Student: The target is a lipoyl-binding domain-containing protein from the Bacteroidota/Chlorobiota group.

Target sequence: MKSYKFKVNDNGYTVNIKSHEGNIINLEVNGTSYEVKMKEDIKKTKTPTLVRAASKRPAEPLKVNPKSQKTKIVAPIPGVVLSIDVKVGDTLKVGDRMLVLEAMKMENNIVCEKAGTITAINIVVGQQVLQDELMIELE

Starting minibinder: SPSDEAIEDNRVAKEGLIEAAKQTMERAKKDGGNARRLMREAKILIDLSFNFHKEIMRIKAND

In silico complex, binder last:
């Protein structure tokens, strides 16, 4: 069992991952239990079923990741961009709101997690984005 | 590697919370008397999933 603590709106929340059996996850948030069933398309959390040892060859792109000073902001969940509150060239601090994403009929504020300057905005208002789709880059 | 394991742990929590939020929103659609409360609960679950998403991005940025 893994336990994580966070604050949301100055309220403390404890997230416990009680079990992860196959595609079923049992989790608990402040005493409220949820049993959820994931899609089978998640890569079995630890699966390097690809023939690999050799495939871990240096083709791993880390060495050319000269953008290591860049921060990529991706969509945490699928949704529609409701507003973009920043433009390329803006310098942001931690906590500054960058955009609002409508996900599952809720507004989700996407805030800056690391201070930096916006180098690219890869989305527009009204655009539908997928989970983990690149939205904004900072440096 | 430790970084890959940490990323996977946070991903599992993030996706679990997102799915729990979806279930809660489906309940809100069916329970009009509790719809506002259930939507607020779903929002909290999504906000919690953002914390795990942020940690994933932080780990990847430091890699």
């Amino acid at each position: 069992m893994k336990s994580y603590k966070f604050k949301v709106n100055d309220n403390g929340y404890t997230v416990n991952i009680k079990s992860h059996e196959g595609n079923i996850i049992n989790l608990e948030v402040n005493g409220t239990s949820y049993e959820v069933k994931m899609k089978e398309d998640i890569k079995k959390t630890k699966t390097p079923t690809l023939v690999r040892a050799a495939s871990k060859r240096p083709a791993e792109p880390l060495k050319v990741n000269p953008k290591s000073q860049k921060t990529k902001i991706v969509a945490p969940i699928p949704g529609v961009v409701l507003s973009i509150d920043v433009k390329v060239g803006d310098t942001l601090k931690v906590g500054d709101r960058m955009l609002v994403l409508e996900a599952m009929k809720m507004e989700n504020n996407i805030v800056c997690e690391k201070a930096g300057t916006i180098t690219a905005i890869n989305i527009v208002v009204g655009q539908q984005v997928l989970q983990d789709e690149l939205m904004i880059e900072l440096e | 590697s430790p970084s890959d394991e940490a990323i996977e742990d946070n991903r599992v929590a993030k996706e679990g919370l997102i799915e729990a939020a979806k279930q809660t929103m489906e309940r809100a659609k069916k329970d009009g008397g509790n719809a506002r409360r259930l939507m607020r609960e779903a929002k909290i679950l999504i906000d919690l999933s953002f914390n795990f998403h942020k940690e994933i991005m932080r780990i990847k940025a430091n890699d």

Tutor: All structures and effects on binding here are a prediction model's presumably reasonable guesses, not measurements.

Student: What do the binder mutations Asp4→Pro and Asp47→Thr do?

Tutor: Asp4 has no steady partner, and Asp47 rests on target Val8. The pair is predicted to leave binding about the same. Pro4 also lacks a partner and Thr47 still meets Val8, which may explain the tolerance. The starting design remains the parent, our best so far.

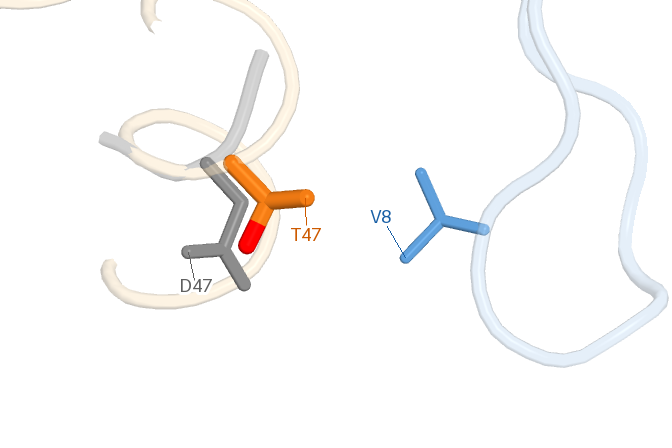
Asp47→Thr beside target Val8, with the old side chain gray, the new one orange and target residues blue. Each close-up shows one of several predicted models, with close polar atoms joined by dashes; some don't hold up in repeat predictions, and the text doesn't count them.

Student: What about Asp9→Val with Gly16→Phe?

Tutor: Asp9 forms a salt bridge with target Lys2, while Gly16 grazes target Ile25, Leu27, Val36 and Met38. This trial is predicted to impair binding greatly. No reliable pose emerges, but a ring may not fit where glycine sat, and valine cannot form a salt bridge.

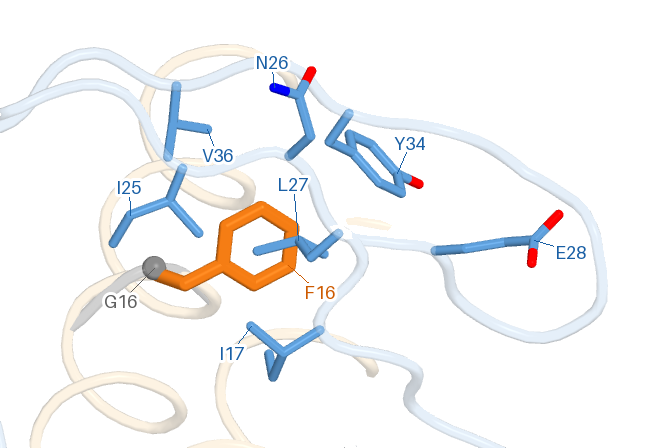
Gly16→Phe, overlaid on the parent's pose, near target Ile25, Leu27 and Val36.

Student: And Leu48→Phe with Lys54→Asn?

Tutor: Leu48 nestles among target Phe6, Val8, Tyr13, Val15 and Val29, and Lys54 pairs with target Glu113. Predicted binding is severely impaired, leaving the pose uncertain. Phenylalanine may overfill that hydrophobic pocket, while asparagine gives up the positive charge.

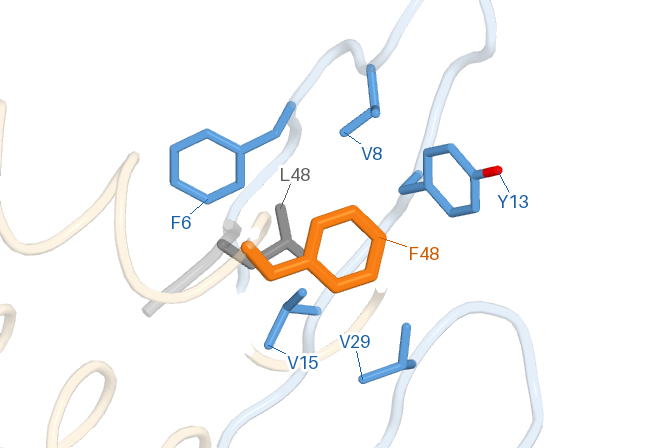
Leu48→Phe among target Phe6, Val8, Tyr13, Val15 and Val29.

Student: How do Glu19→Met and Lys43→Asn fare?

Tutor: Glu19 lies against target Val36, and binder Lys43 against target Met106. Binding is predicted to be essentially unchanged, so the parent stays. The pose shifts and Asn43 has no steady contact, but Met19 still touches Val36, perhaps standing in for glutamate's carbon stem.

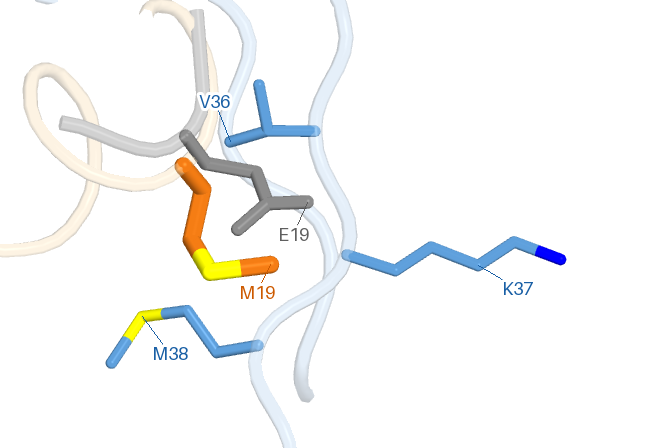
Glu19→Met near target Val36, Lys37 and Met38.

Student: What happens with Lys43→Arg and Lys54→Arg?

Tutor: These second-helix lysines meet target Met106 and Glu113, respectively. The mutations are predicted to improve binding, and both enter the parent. The old contacts persist, Arg43 adds hydrogen bonds to target Asn108 and the Glu107 backbone, and binder Lys14 now touches target Pro76 and bonds to its backbone. Arginine's broad, donor-rich tip plausibly helps, though neither mutation is tested alone.

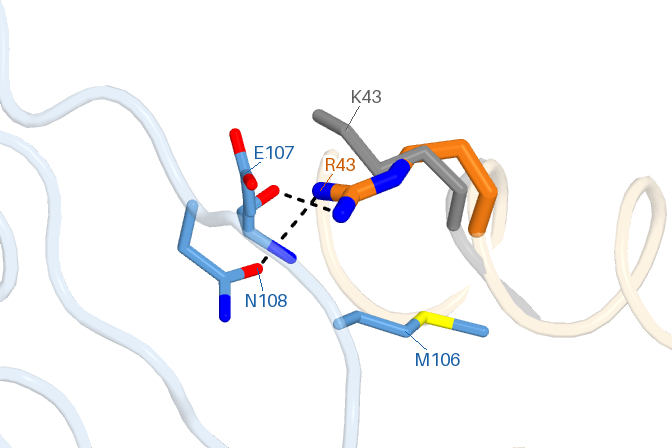
Lys43→Arg beside target Met106, Glu107 and Asn108.

Student: How about Leu17→Val and Ala21→Ser?

Tutor: On the first helix, Leu17 contacts target Val15, and Ala21 brushes target Met104. Predicted binding improves, making this the parent. Val17 only skims target Val15 and Leu27, and Ser21 hardly meets Met104, while binder Phe50 gains target Ile110. The helices may settle differently, but the local contacts don't explain the gain.

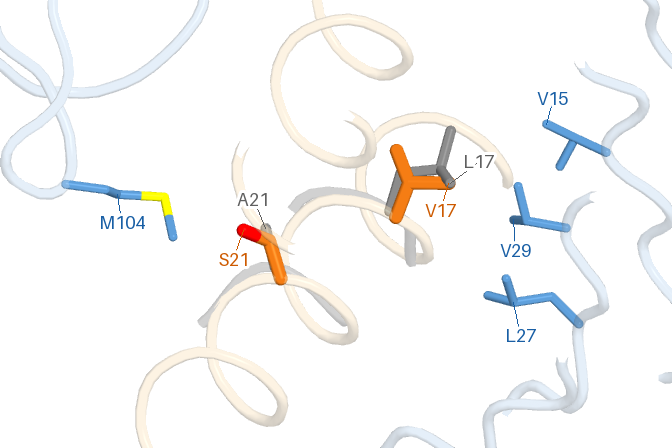
Leu17→Val and Ala21→Ser near target Val15, Leu27, Val29 and Met104.

Student: What of Glu19→Pro with Arg43→Asp?

Tutor: Glu19 touches target Val36 and Met38, and Arg43 engages target Met106 through Asn108. These mutations are predicted to impair binding sharply, with no dependable pose. Proline probably disrupts the first helix, and short, acidic aspartate cannot donate arginine's hydrogen bonds.

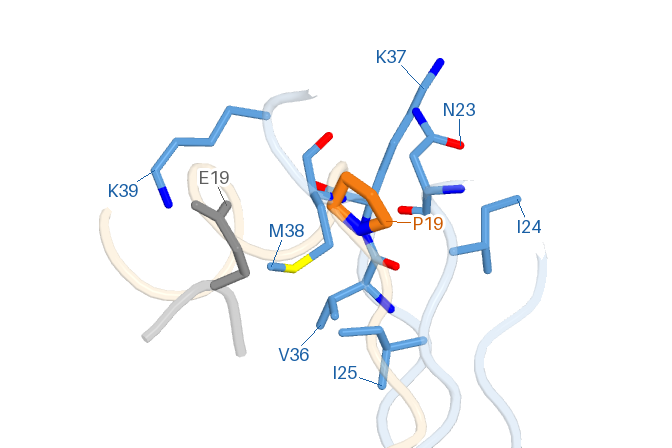
Glu19→Pro, overlaid on the parent's pose, near target Ile25, Val36 and Met38.

Student: And Lys22→Gln together with Asp47→Thr?

Tutor: Lys22 leans on target Met104, and Asp47 on target Val8. The prediction is a large impairment of binding. Both contacts survive, but binder Arg43 loses its bond to target Asn108, and binder Leu48 loses target Tyr13. Thr47 was tolerated earlier, which casts suspicion on Gln22, although the background differs.

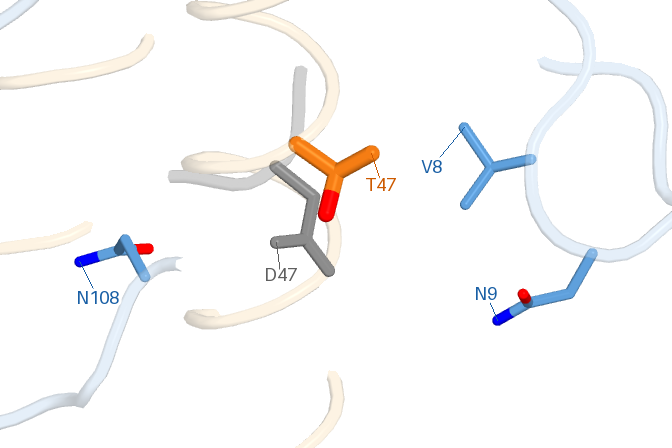
Asp47→Thr near target Val8, Asn9 and Asn108.

Student: What do Gly16→Ala and Ile18→Gln give?

Tutor: Gly16 sits close to the patch around target Ile25, and Ile18 contacts target Ile77. The pair is predicted to impair binding. Ala16 now presses on Ile25, and Gln18 keeps Ile77. Even a methyl may crowd position 16, or a polar amide may suit Ile77 poorly.

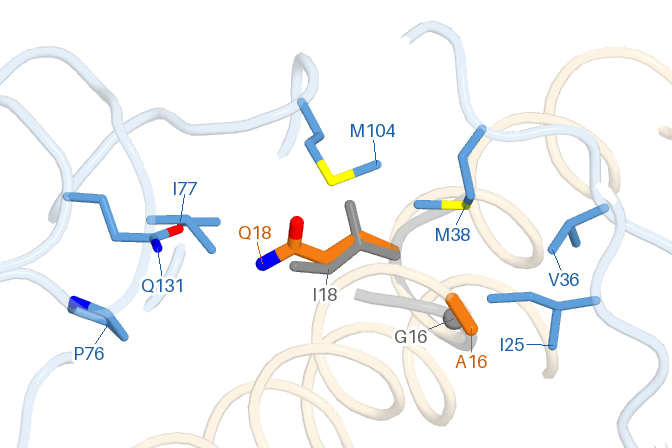
Gly16→Ala and Ile18→Gln near target Ile25, Val36, Met38 and Ile77.

Student: How about Gly16→Asn with Lys22→Asn?

Tutor: Gly16 faces that same patch, and Lys22 touches target Met104. Modelled binding is greatly impaired, and no pose is trustworthy. Every larger residue tried at 16 accompanies a loss, suggesting little room there, though each comes with a second mutation.

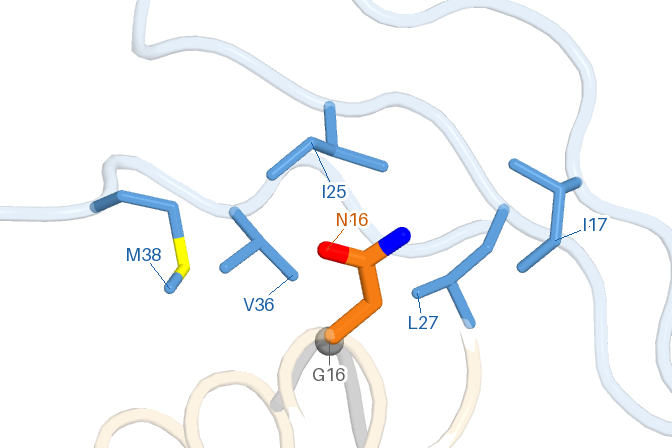
Gly16→Asn among target Ile25, Leu27, Val36 and Met38.

Student: What follows from Ala20→Leu and Thr24→Val?

Tutor: Ala20 sits against target Tyr34, which Thr24 just grazes. This trial is predicted to impair binding substantially. Leu20 reaches target Tyr34 and Val36, and Val24 has no steady partner. Binder Leu45 and Leu48 lose target Tyr34 and Val29, respectively, so the added bulk may wedge neighbouring surfaces apart.

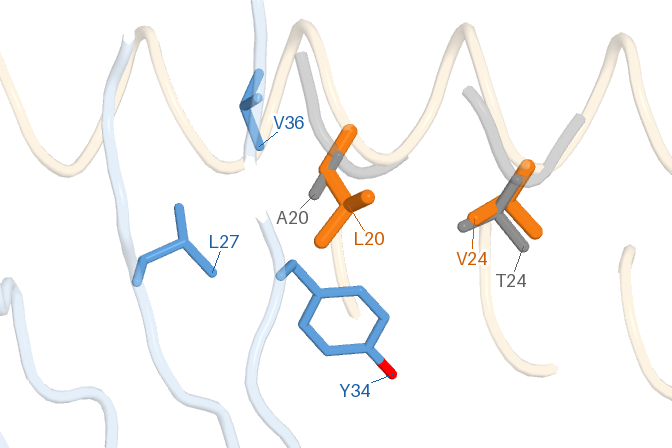
Ala20→Leu and Thr24→Val beside target Leu27, Tyr34 and Val36.

Student: And Glu15→Tyr with Arg43→Val?

Tutor: Glu15 touches target Met38 and Ile42 and hydrogen-bonds to Gln131, while Arg43 holds target Met106 through Asn108. Binding is predicted to be impaired. Tyr15 keeps only Met38, and Val43 meets target Met104 instead. Losing hydrogen bonds at both sites is a likely cause.

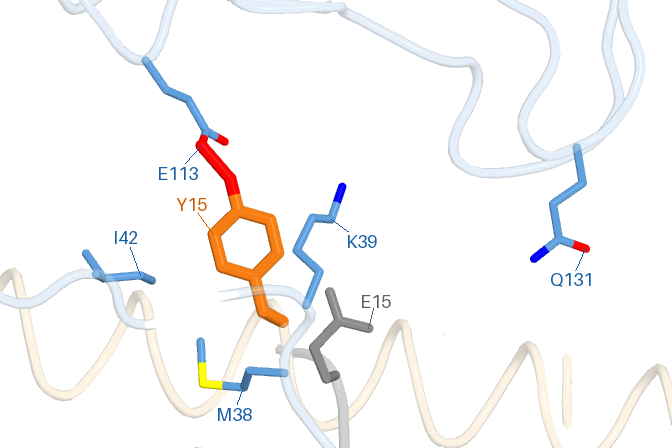
Glu15→Tyr near target Met38, Ile42 and Gln131.

Student: What about Met25→Arg and His53→Tyr?

Tutor: Met25 lies on target Met104 and Met106, and His53 on target Pro76. Together the mutations are predicted to impair binding heavily. The pose shifts, Arg25 scarcely reaches Met104, and Tyr53 bonds to the backbone of target Val111. That bond seemingly cannot repay the lost nonpolar packing.

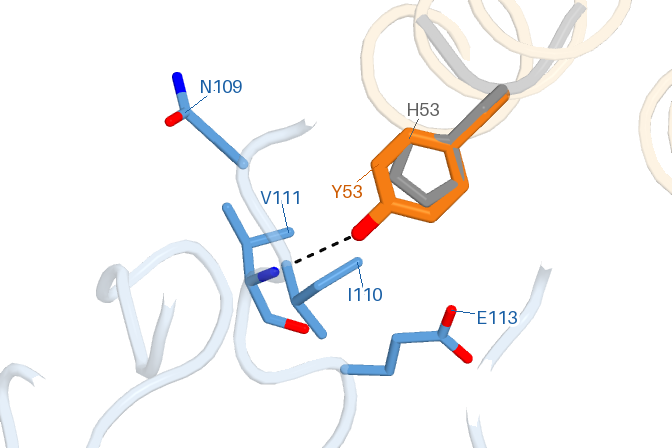
His53→Tyr near target Ile110, Val111 and Glu113, with the parent overlaid on the variant's pose.

Student: How do Asn51→Met and Arg54→Lys compare with the parent?

Tutor: Asn51 contacts target Phe6, and Arg54 forms a salt bridge with target Glu113. The pair impairs predicted binding. Met51 retains Phe6, but Lys54 has no steady contact, and binder Lys14, Glu15 and Arg43 lose hydrogen bonds. Lysine made that bridge in the starting design, so its shorter reach is an incomplete explanation.

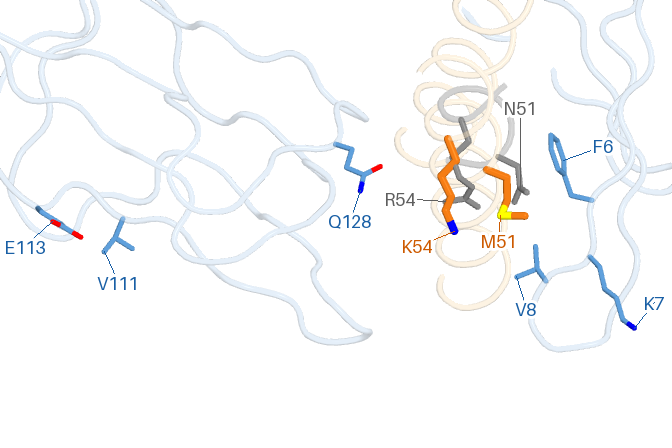
Asn51→Met and Arg54→Lys near target Phe6, Val8 and Glu113.

Student: And Ile44→Val plus Leu45→Arg?

Tutor: Ile44 touches target Tyr13, while Leu45 covers target Val29 and Tyr34. A major impairment of binding is predicted. Those contacts all remain, and Arg45 even hydrogen-bonds to Tyr34, so contacts alone don't explain it. Partly burying a charge may be costly.

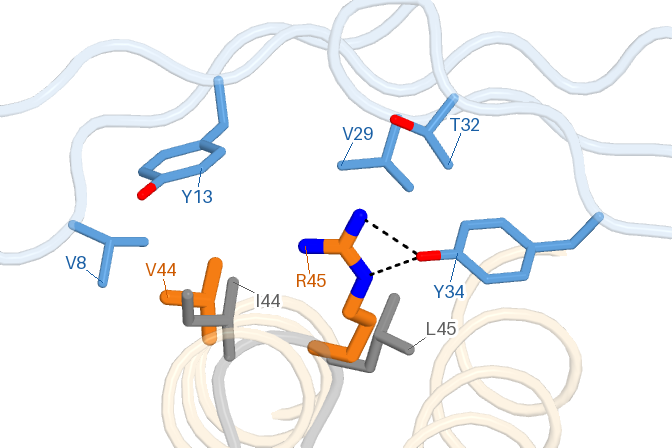
Ile44→Val and Leu45→Arg beside target Tyr13, Val29 and Tyr34.

Student: What happens with Arg11→Gln and Leu48→Val?

Tutor: Arg11 brushes target Ile42, and Leu48 fills the pocket beside target Phe6. This trial is predicted to impair binding severely. Gln11 meets target Thr45 and bonds to Asp132, but Val48 retains only target Phe6 and Tyr13. Valine may be too small for a pocket where phenylalanine seemed too large.

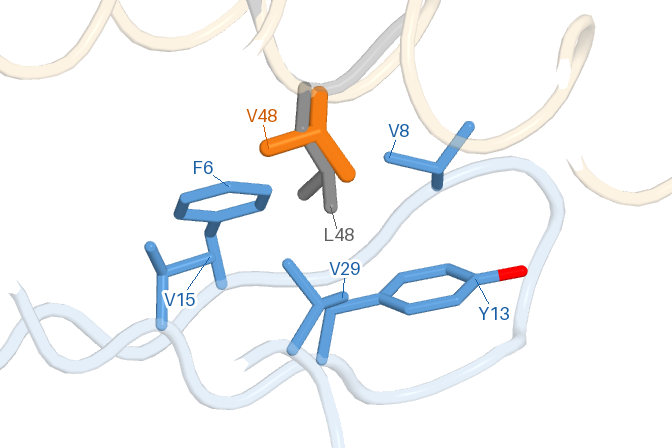
Leu48→Val among target Phe6, Val8, Tyr13, Val15 and Val29.

Student: What about Glu8→Phe with Ser21→Ala?

Tutor: Glu8 touches target Lys43, and Ser21 skims target Met104. The pair is predicted to improve binding and becomes the parent. Phe8 spreads across target Ile42, Lys43 and Lys44, binder Arg11 settles against Ile42, and the restored Ala21 still only skims Met104. The ring plausibly suits isoleucine and the lysines' carbon stems, though its effect isn't isolated.

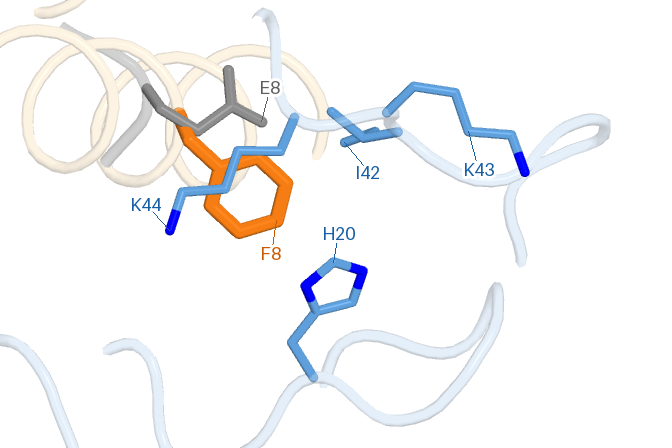
Glu8→Phe beside target Ile42, Lys43 and Lys44.

Student: How do Glu15→Asp and Phe52→Val fare?

Tutor: Glu15 reaches target Met38, Ile42 and Gln131, and Phe52 rests on target Tyr4, Phe6 and Val15. Computed binding is strongly impaired, without a credible pose. Both replacements are smaller and may fall short of their partners.

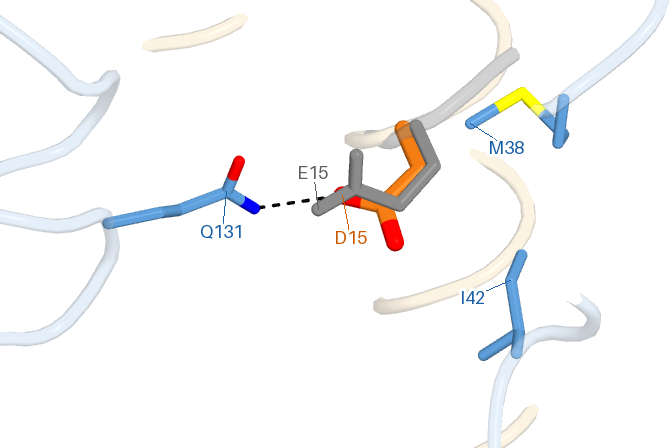
Glu15→Asp near target Met38, Ile42 and Gln131.

Student: And Arg11→Phe with Val12→His?

Tutor: Arg11 touches target Ile42 and hydrogen-bonds to the target's Thr45 and Lys43 backbone. Val12 sits among target His20, Ile25 and Ile42. The mutations are predicted to impair binding greatly. Phe11 keeps only Ile42, His12 loses Ile25, and binder Phe8 loses its loop contacts. These neighbours probably hold the target loop cooperatively.

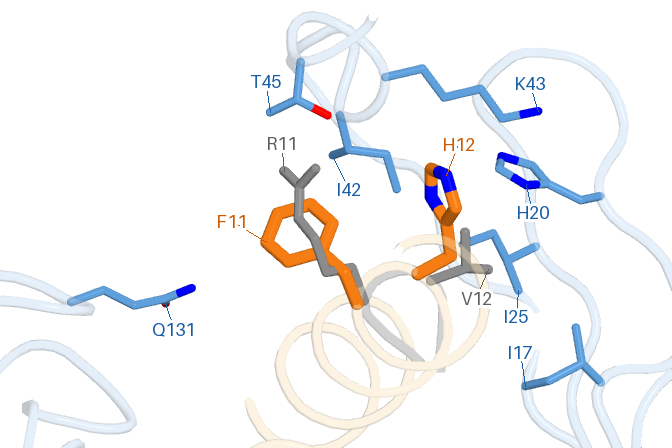
Arg11→Phe and Val12→His near target His20, Ile25, Ile42 and Thr45.

Student: Which design comes out best overall?

Tutor: The one carrying Glu8→Phe, Leu17→Val, Lys43→Arg and Lys54→Arg, with position 21 back to alanine. It is predicted to bind far better than the start, through a confidently modelled interface.

Its sequence: SPSDEAIFDNRVAKEGVIEAAKQTMERAKKDGGNARRLMREARILIDLSFNFHREIMRIKAND

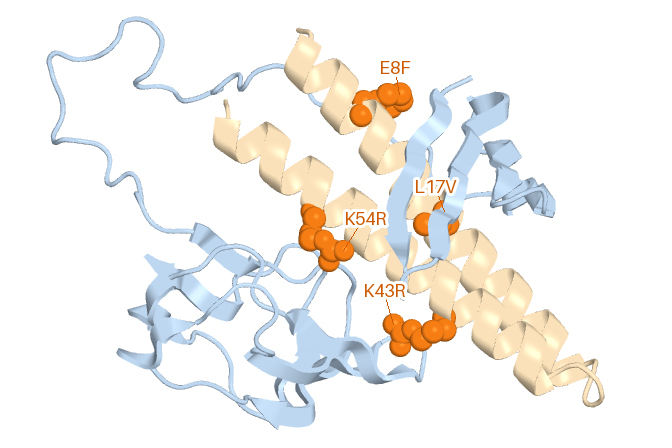
The whole final complex, with the target pale blue, the binder pale orange and side chains that differ from the start as orange spheres.

Student: So what does this target want from a binder?

Tutor: The predictions favor closely fitted hydrophobic side chains against the target's strands: leucine at binder position 48, an aromatic ring at 52, and nonpolar residues at 12 and 45. Where the first helix runs close to the target, they favor tiny Gly16 and Ala20. Binder Ile18, Lys22, Met25 and His53 cover the target loops around Pro76, Ile77 and Met104.

Around that core, they favor Phe8 and Arg11 against the target's Ile42 loop, and long polar side chains with partners: Glu15 for target Gln131, Arg43 for target Glu107 and Asn108, and Arg54 for target Glu113.

Since the mutations come in pairs, each preference is an inference. On that basis, the predictions argue against bulk at 16 or 20, resizing Leu48, proline in mid-helix, charge at 25 or 45, and trading hydrophobic packing for a new hydrogen bond.